Interviewer: Which surface does this nanobody cover on its target, a bacterial ubiquitin-like domain-containing protein?

The target is: MRVVSVEIEDVTGAKRQRADIPDDIPLKRVLTALVTKMKLPAVSPSGSPLNYQLHHKASGRSLSESDTLSNAGIRDGAVLKIHPVVVAG

The starting nanobody is: EVQLVESGGGLVQPGGSLRLSCAASGFTSISLLMSWVRQAPGKGLEWIGRILDDGYAHYNPSLQSLVTISRDNSKNTLYLQMNSLRAEDTATYYCARYRPGTSDFGYWGQGTTVTVSS

This is the structural model for those sequences.
């Protein structure tokens, strides 16, 4: 297990937050922690629940919630964009 | 300046319990993982366990029945609850963060000493 240092960038690109993340846990758990720590909204203004996705900025690749940073090949210094997605239903 | 400060150590009788605390300050990066380790006099480091920001913890299997790690994110504080202490649990206890890009610890506190003796 390694801890990877990444930069988390919001959807606007205006806010950046460094995070030290274990590379062997599912990204679903990483996202849950980031949402809490970065105080991101859990619901849209209309009250719909939000999920979040991570994208690798340099490649534009969307990262799967069931993956890990290790399996996705994300290394120290990477920039990840955190993007809200409205949950249906 | 980044700091990790452990507290709560002391002298305890066999069979007793202690709760150790670790206060973190000065870090500009979010850490999703914090760890407890210990070092008995004259011995190497022994990993106790780690905890994620959401409270999910993993433990050294040999210590799992004796310890519980928890955290209070509102106070930025990490806890180690120890029960049924024995003389062999005498050690200096440290909280730690890993150095990014490695599997080694890059940040350590001064430690808090626990002595188990009748």
């Amino acid at each position: 297990m390694r801890v990877v240092s990444v930069e988390i960038e919001d959807v606007t690109g205006a806010k950046r937050q460094r995070a030290d993340i274990p590379d062997d846990i599912p990204l679903k758990r990483v996202l849950t922690a980031l949402v809490t720590k970065m105080k991101l909204p859990a619901v849209s203004p209309s009250g719909s629940p939000l999920n979040y996705q991570l994208h690798h900025k340099a490649s534009g690749r969307s990262l799967s919630e069931s993956d890990t940073l290790s399996n996705a090949g994300i290394r120290d210094g990477a920039v990840l964009k955190i993007h809200p997605v409205v949950v249906a239903g | 300046e980044v700091q990790l400060v452990e507290s709560g150590g002391g002298l305890v009788q066999p069979g007793g319990s202690l709760r150790l605390s670790c206060a973190a300050s000065g870090f500009t990066s979010i850490s999703l993982l914090m760890s407890w380790v210990r070092q008995a006099p004259g011995k190497g480091l022994e990993w106790i366990g780690r905890i994620l920001d959401d409270g999910y913890a993993h433990y050294n299997p040999s210590l799992q029945s004796l310890v519980t790690i928890s955290r209070d994110n509102s106070k930025n504080t990490l806890y180690l609850q120890m029960n049924s202490l024995r003389a062999e649990d005498t050690a200096t206890y440290y909280c730690a963060r890993y150095r990014p890009g490695t599997s080694d610890f890059g940040y350590w506190g001064q430690g808090t000493t626990v002595t188990v003796s009748s």

Designer: It covers the target's strands around V3 and D20 and the neighbouring helix from R29 to K37. Numbering is sequential along each chain, not an antibody scheme. Every structure and effect here is computed, not measured, and rests on how a prediction model rates the interface.

Interviewer: What does T28S do in the binder's CDR1?

Designer: T28 hydrogen-bonds through its backbone to target Q17. The predicted effect is neutral, so the parent, our best design so far, stays. Serine keeps the bond, which presumably has no need of threonine's methyl group.

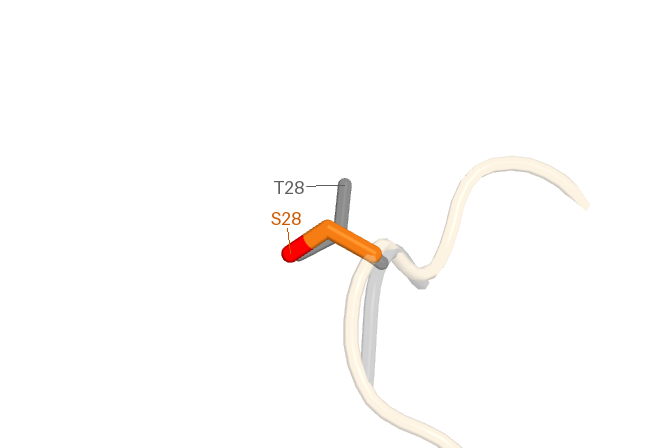
T28S, with the old side chain gray and the new one orange; target residues, blue in other close-ups, are too distant to draw. Throughout, dashed lines are the polar contacts of just the one model drawn; the text follows the consensus of the predictions, so the two can differ.

Interviewer: And D53Y, in CDR2?

Designer: D53 lies against target A33 and forms a salt bridge with K37. The variant comes out level with the parent and is set aside. Tyrosine rests on target T36 and K37, perhaps making up in packing for the lost charge pair.

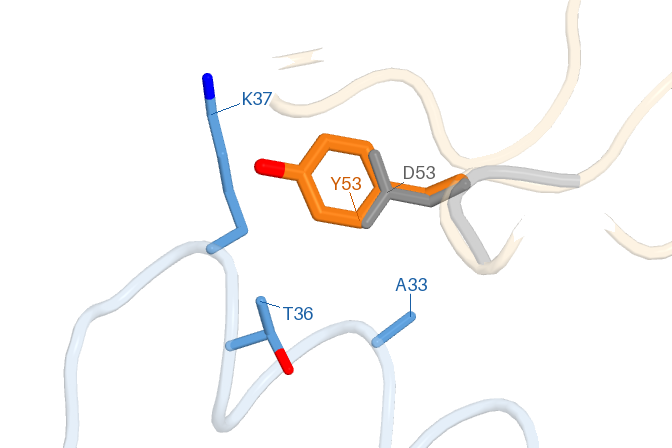
D53Y with target A33, T36 and K37.

Interviewer: What about Y56F?

Designer: Y56, also in CDR2, leans on target R29. The predicted effect is negligible, and the parent stays. Phenylalanine keeps that contact, suggesting the hydroxyl is dispensable, although binder R50 loses touch with target M1.

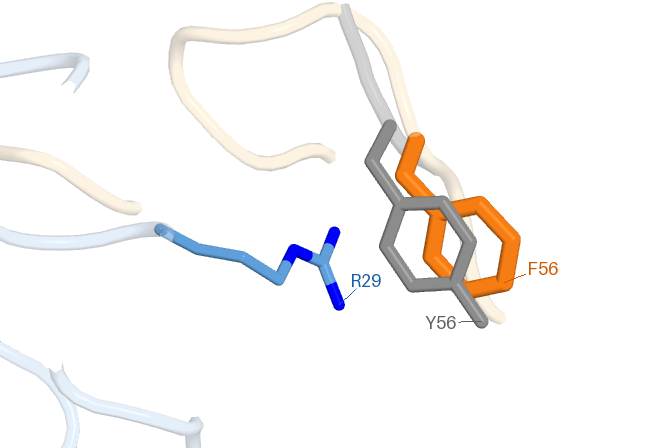
Y56F with target R29.

Interviewer: How does S103K fare in CDR3?

Designer: S103 only grazes target M1 and R2. The predicted effect is positive, and this variant becomes the parent. Lysine brushes the same residues just as lightly, so the contacts don't explain the gain.

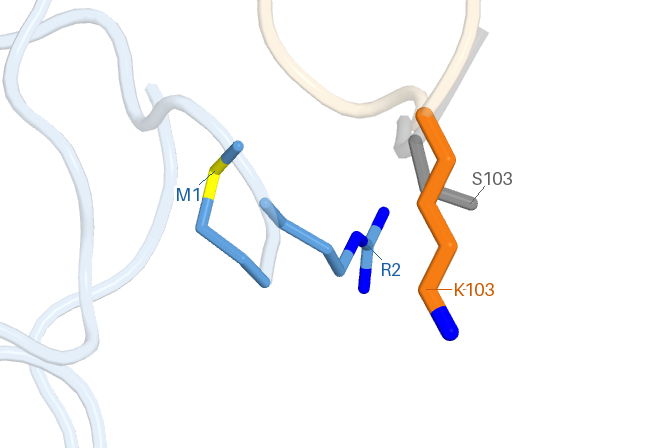
S103K with target M1 and R2.

Interviewer: And S31D, in CDR1?

Designer: S31 lightly touches target D20 and K37. Here the predicted effect is negative, so serine stays. Aspartate grazes only D20, and bringing negative charges together may be the cost.

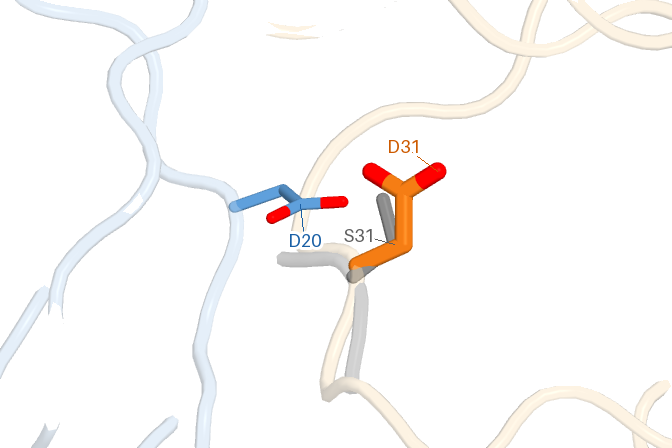
S31D with target D20.

Interviewer: What happens with L33F?

Designer: L33, in CDR1, sits against target M1 and P22. The predicted effect is strongly negative, and the edit is dropped. No reliable binding arrangement emerges; the rigid ring may be too bulky for leucine's space.

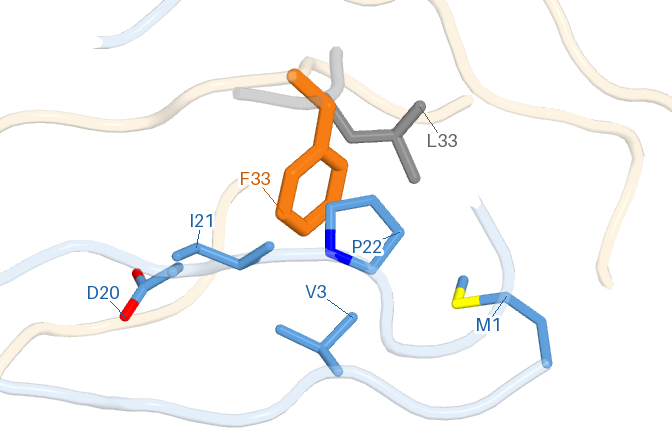
L33F with target M1, V3, D20, I21 and P22.

Interviewer: And the same substitution in CDR2, L52F?

Designer: L52 rests on target P22 and I25. This variant has a strongly positive predicted effect and becomes the parent, carrying K103 along. Phenylalanine keeps those contacts and reaches R29, V30 and A33 on the target helix. Binder L32 gives up target V30, and binder Y56 eases off R29. The ring probably fills a largely hydrophobic patch that leucine only partly covers.

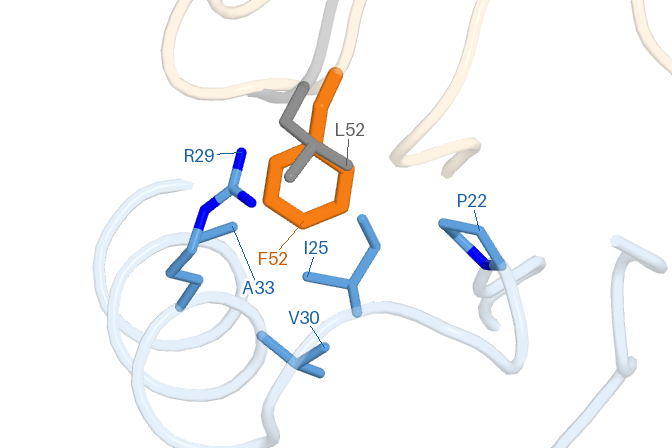
L52F with target P22, I25, R29, V30 and A33.

Interviewer: What about L32V/F52I/P100L/G101Q together?

Designer: L32 makes a backbone hydrogen bond with target D20 and nestles against I21, A33 and L34, while F52 covers the patch just described. In CDR3, P100 touches target S5, and G101's backbone bonds to target R2 and V3. The predicted effect is strongly negative, so the parent stands. The binder cannot be placed with confidence. Smaller side chains at 32 and 52 might leave gaps, but no single edit can be blamed.

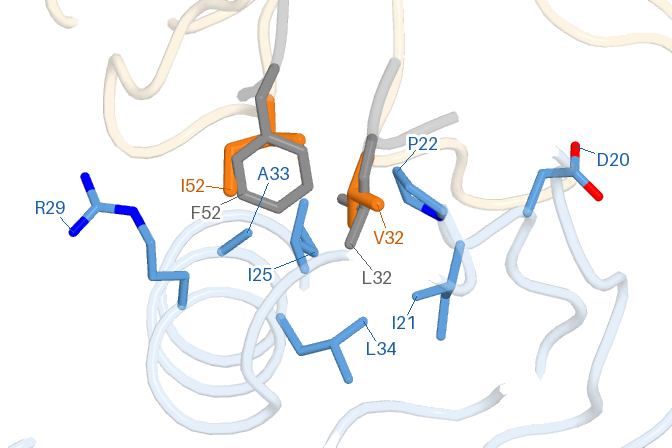
L32V/F52I with target D20, I21, P22, I25, R29, A33 and L34.

Interviewer: And L33W/F52I/R97Y/P100L?

Designer: R97, in CDR3, forms a salt bridge with target D20; L33, F52 and P100 pack as before. Again the predicted effect is strongly negative, and the variant is discarded. With no dependable complex to inspect, crowding at 33 and loss of the salt bridge are only possibilities.

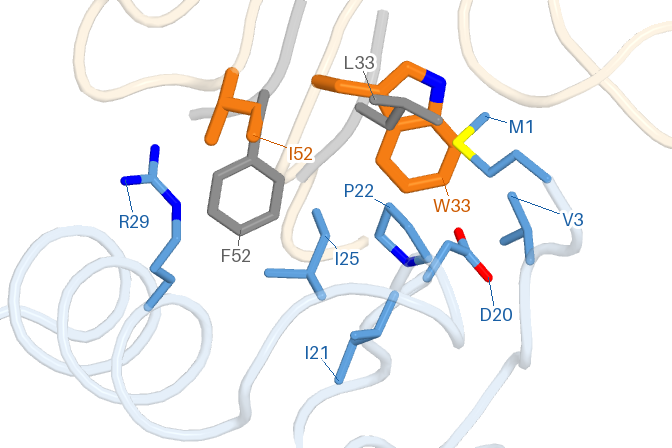
L33W/F52I with target M1, V3, D20, I21, P22, I25 and R29.

Interviewer: What does Y56K do?

Designer: In this parent, Y56 only skims target R29. The predicted effect is neutral, and tyrosine stays. Lysine puts a positive charge near that arginine without evident cost, perhaps because the position is peripheral.

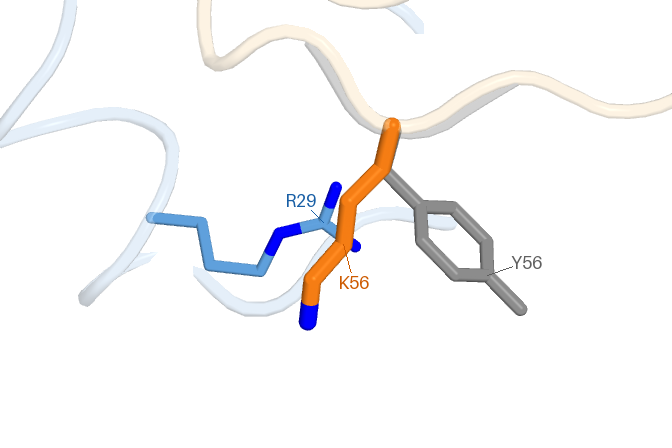
Y56K with target R29.

Interviewer: How about P100Y?

Designer: P100 lies against target S5. The edit is negative in its predicted effect and isn't kept. Tyrosine touches target S5, V6, R18 and A19 and hydrogen-bonds to V6's backbone. Binder G101 gains a bond to target S5, and binder K103 engages target V3 and D76. However, the binder loses R97's salt bridge to D20, G101's backbone pairing with V3 and L32's contact with L34. Those interactions seem to be worth more than their replacements.

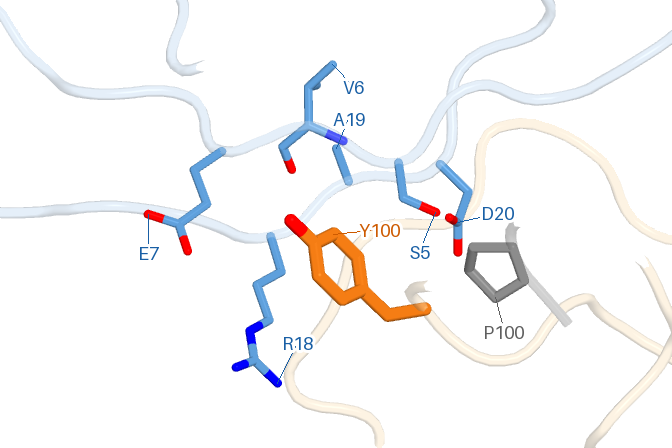
P100Y, with the old binder laid onto the new pose, beside target S5, V6, E7, R18, A19 and D20.

Interviewer: And D104E?

Designer: D104, in CDR3, has no consistent contact with the target. The prediction is essentially unchanged, and the parent is retained. Glutamate keeps the charge and likewise finds no partner, which probably explains the indifference.

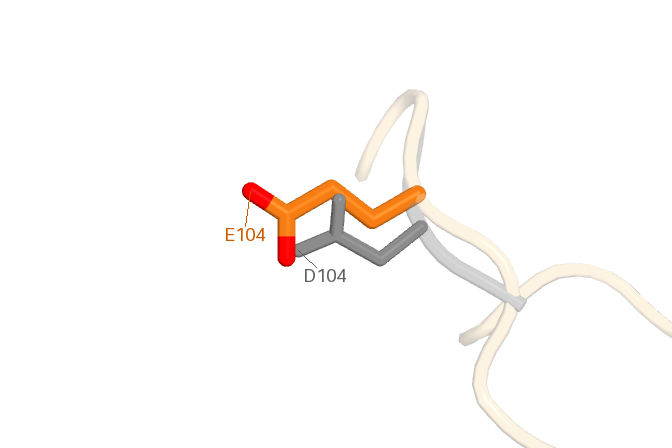
D104E, with no target residue near enough to draw.

Interviewer: What comes of L32W/R50W/F52Y/R97Q?

Designer: L32 and F52 pack between the target's strand and helix, R50 touches target M1, and R97 pairs with target D20. The predicted effect is strongly negative, and none of the edits is kept. The complex is too uncertain to read. Added bulk and the lost charge pair could both contribute, but they cannot be separated here.

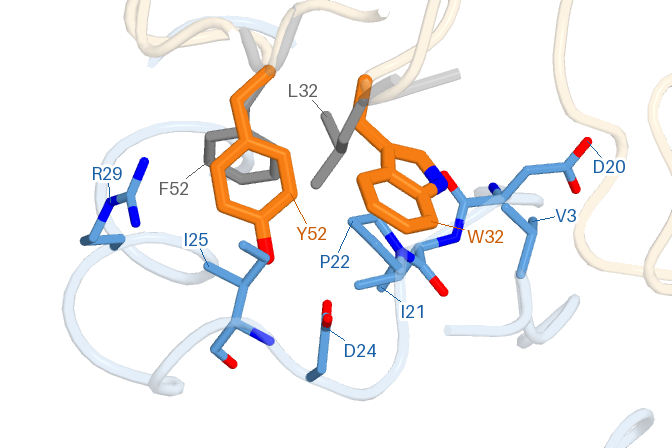
L32W/F52Y, with the variant laid onto the parent's pose, beside target V3, D20, I21, P22, D24, I25 and R29.

Interviewer: And L32Y alone?

Designer: L32 pairs with target D20's backbone and tucks against I21, A33 and L34. The edit has a large negative predicted effect, so leucine stays. No trustworthy pose results, suggesting that this hydrophobic space cannot take a bigger ring with a polar tip.

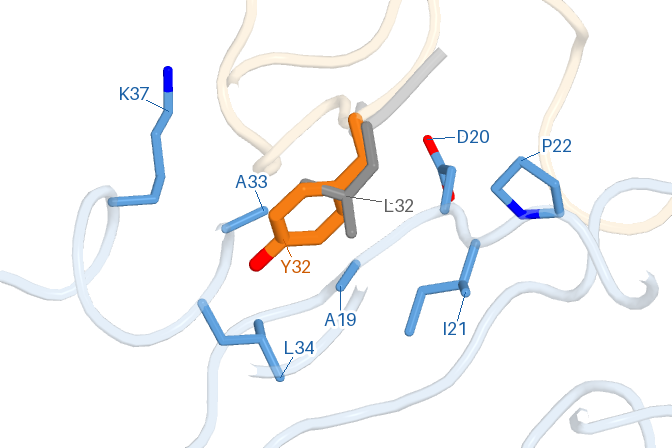
L32Y with target A19, D20, I21, P22, A33, L34 and K37.

Interviewer: What about Y98A?

Designer: Y98, in CDR3, lies across target M1 and V3. The predicted effect is strongly negative, and the parent holds. Alanine reaches only V3, and binder G101 loses its backbone pairing with that residue. New contacts from binder Y56 to target R29 and binder P100 to target D20 don't compensate. The ring probably both covers this surface and steadies the loop.

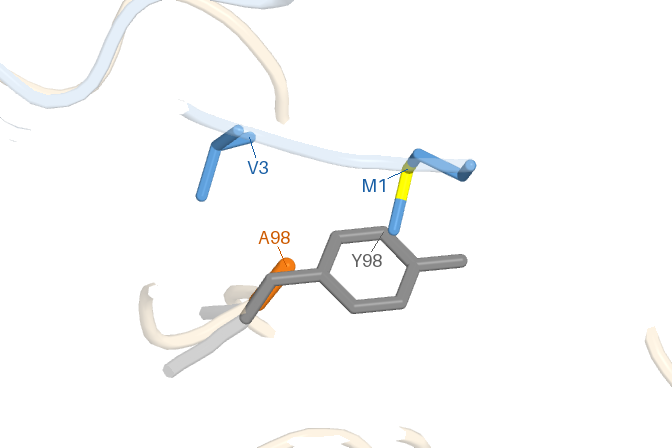
Y98A with target M1 and V3.

Interviewer: And H58Y/R99I/K103S/F105P?

Designer: H58 is in CDR2 and the others are in CDR3; none touches the target consistently in this parent. The predicted effect is positive, and the variant becomes the parent. Y58 and P105 still make no lasting contact, I99 grazes target V3, and the restored S103 hydrogen-bonds to target M1's backbone. Binder T102 gains backbone pairing with target V3, and framework N73 bonds to target K37. CDR3 may settle better along the strand, but the credit belongs to the edits as a group.

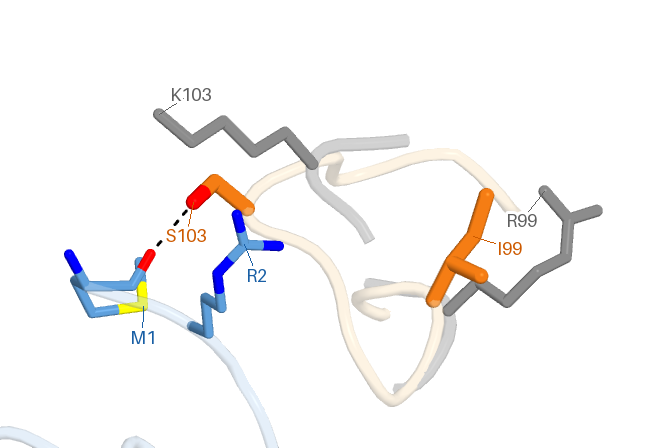
R99I/K103S with target M1 and R2.

Interviewer: Which design is best overall?

Designer: That last variant, whose predicted interface is confident and far better than the starting one. It carries L52F/H58Y/R99I/F105P, with position 103 back to serine.

Its sequence is: EVQLVESGGGLVQPGGSLRLSCAASGFTSISLLMSWVRQAPGKGLEWIGRIFDDGYAYYNPSLQSLVTISRDNSKNTLYLQMNSLRAEDTATYYCARYIPGTSDPGYWGQGTTVTVSS

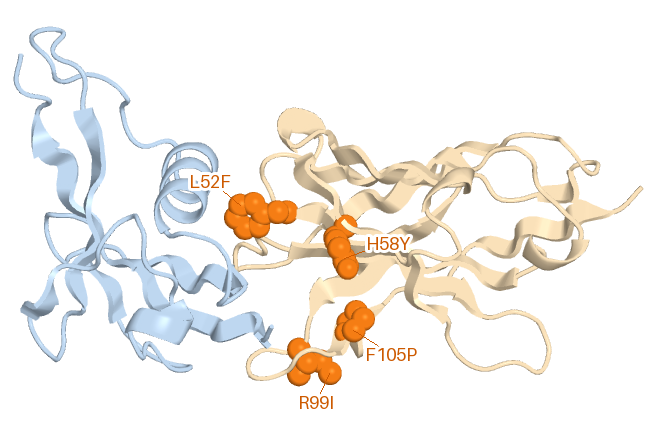
The final complex, with the target pale blue, the binder pale orange and side chains that differ from the start as orange spheres.

Interviewer: So what does this target want from a binder?

Designer: The predictions favor backbone pairing along its strands: binder I30 and L32 with target R18 and D20, and binder G101 and T102 with target V3. Around that, they favor hydrophobic side chains of particular sizes: phenylalanine at 52 to reach the helix, tyrosine at 98 over target M1 and V3, and leucine at 32 and 33. The best design also keeps R97 paired with target D20, though no variant tests that alone. Binder positions 28, 53, 56 and 104 tolerate the substitutions tried.

The predictions argue against aromatic rings at binder 32 or 33, a negative charge at 31, trimming 98 to alanine, and tyrosine in place of proline at 100, where extra contacts come at the expense of existing ones.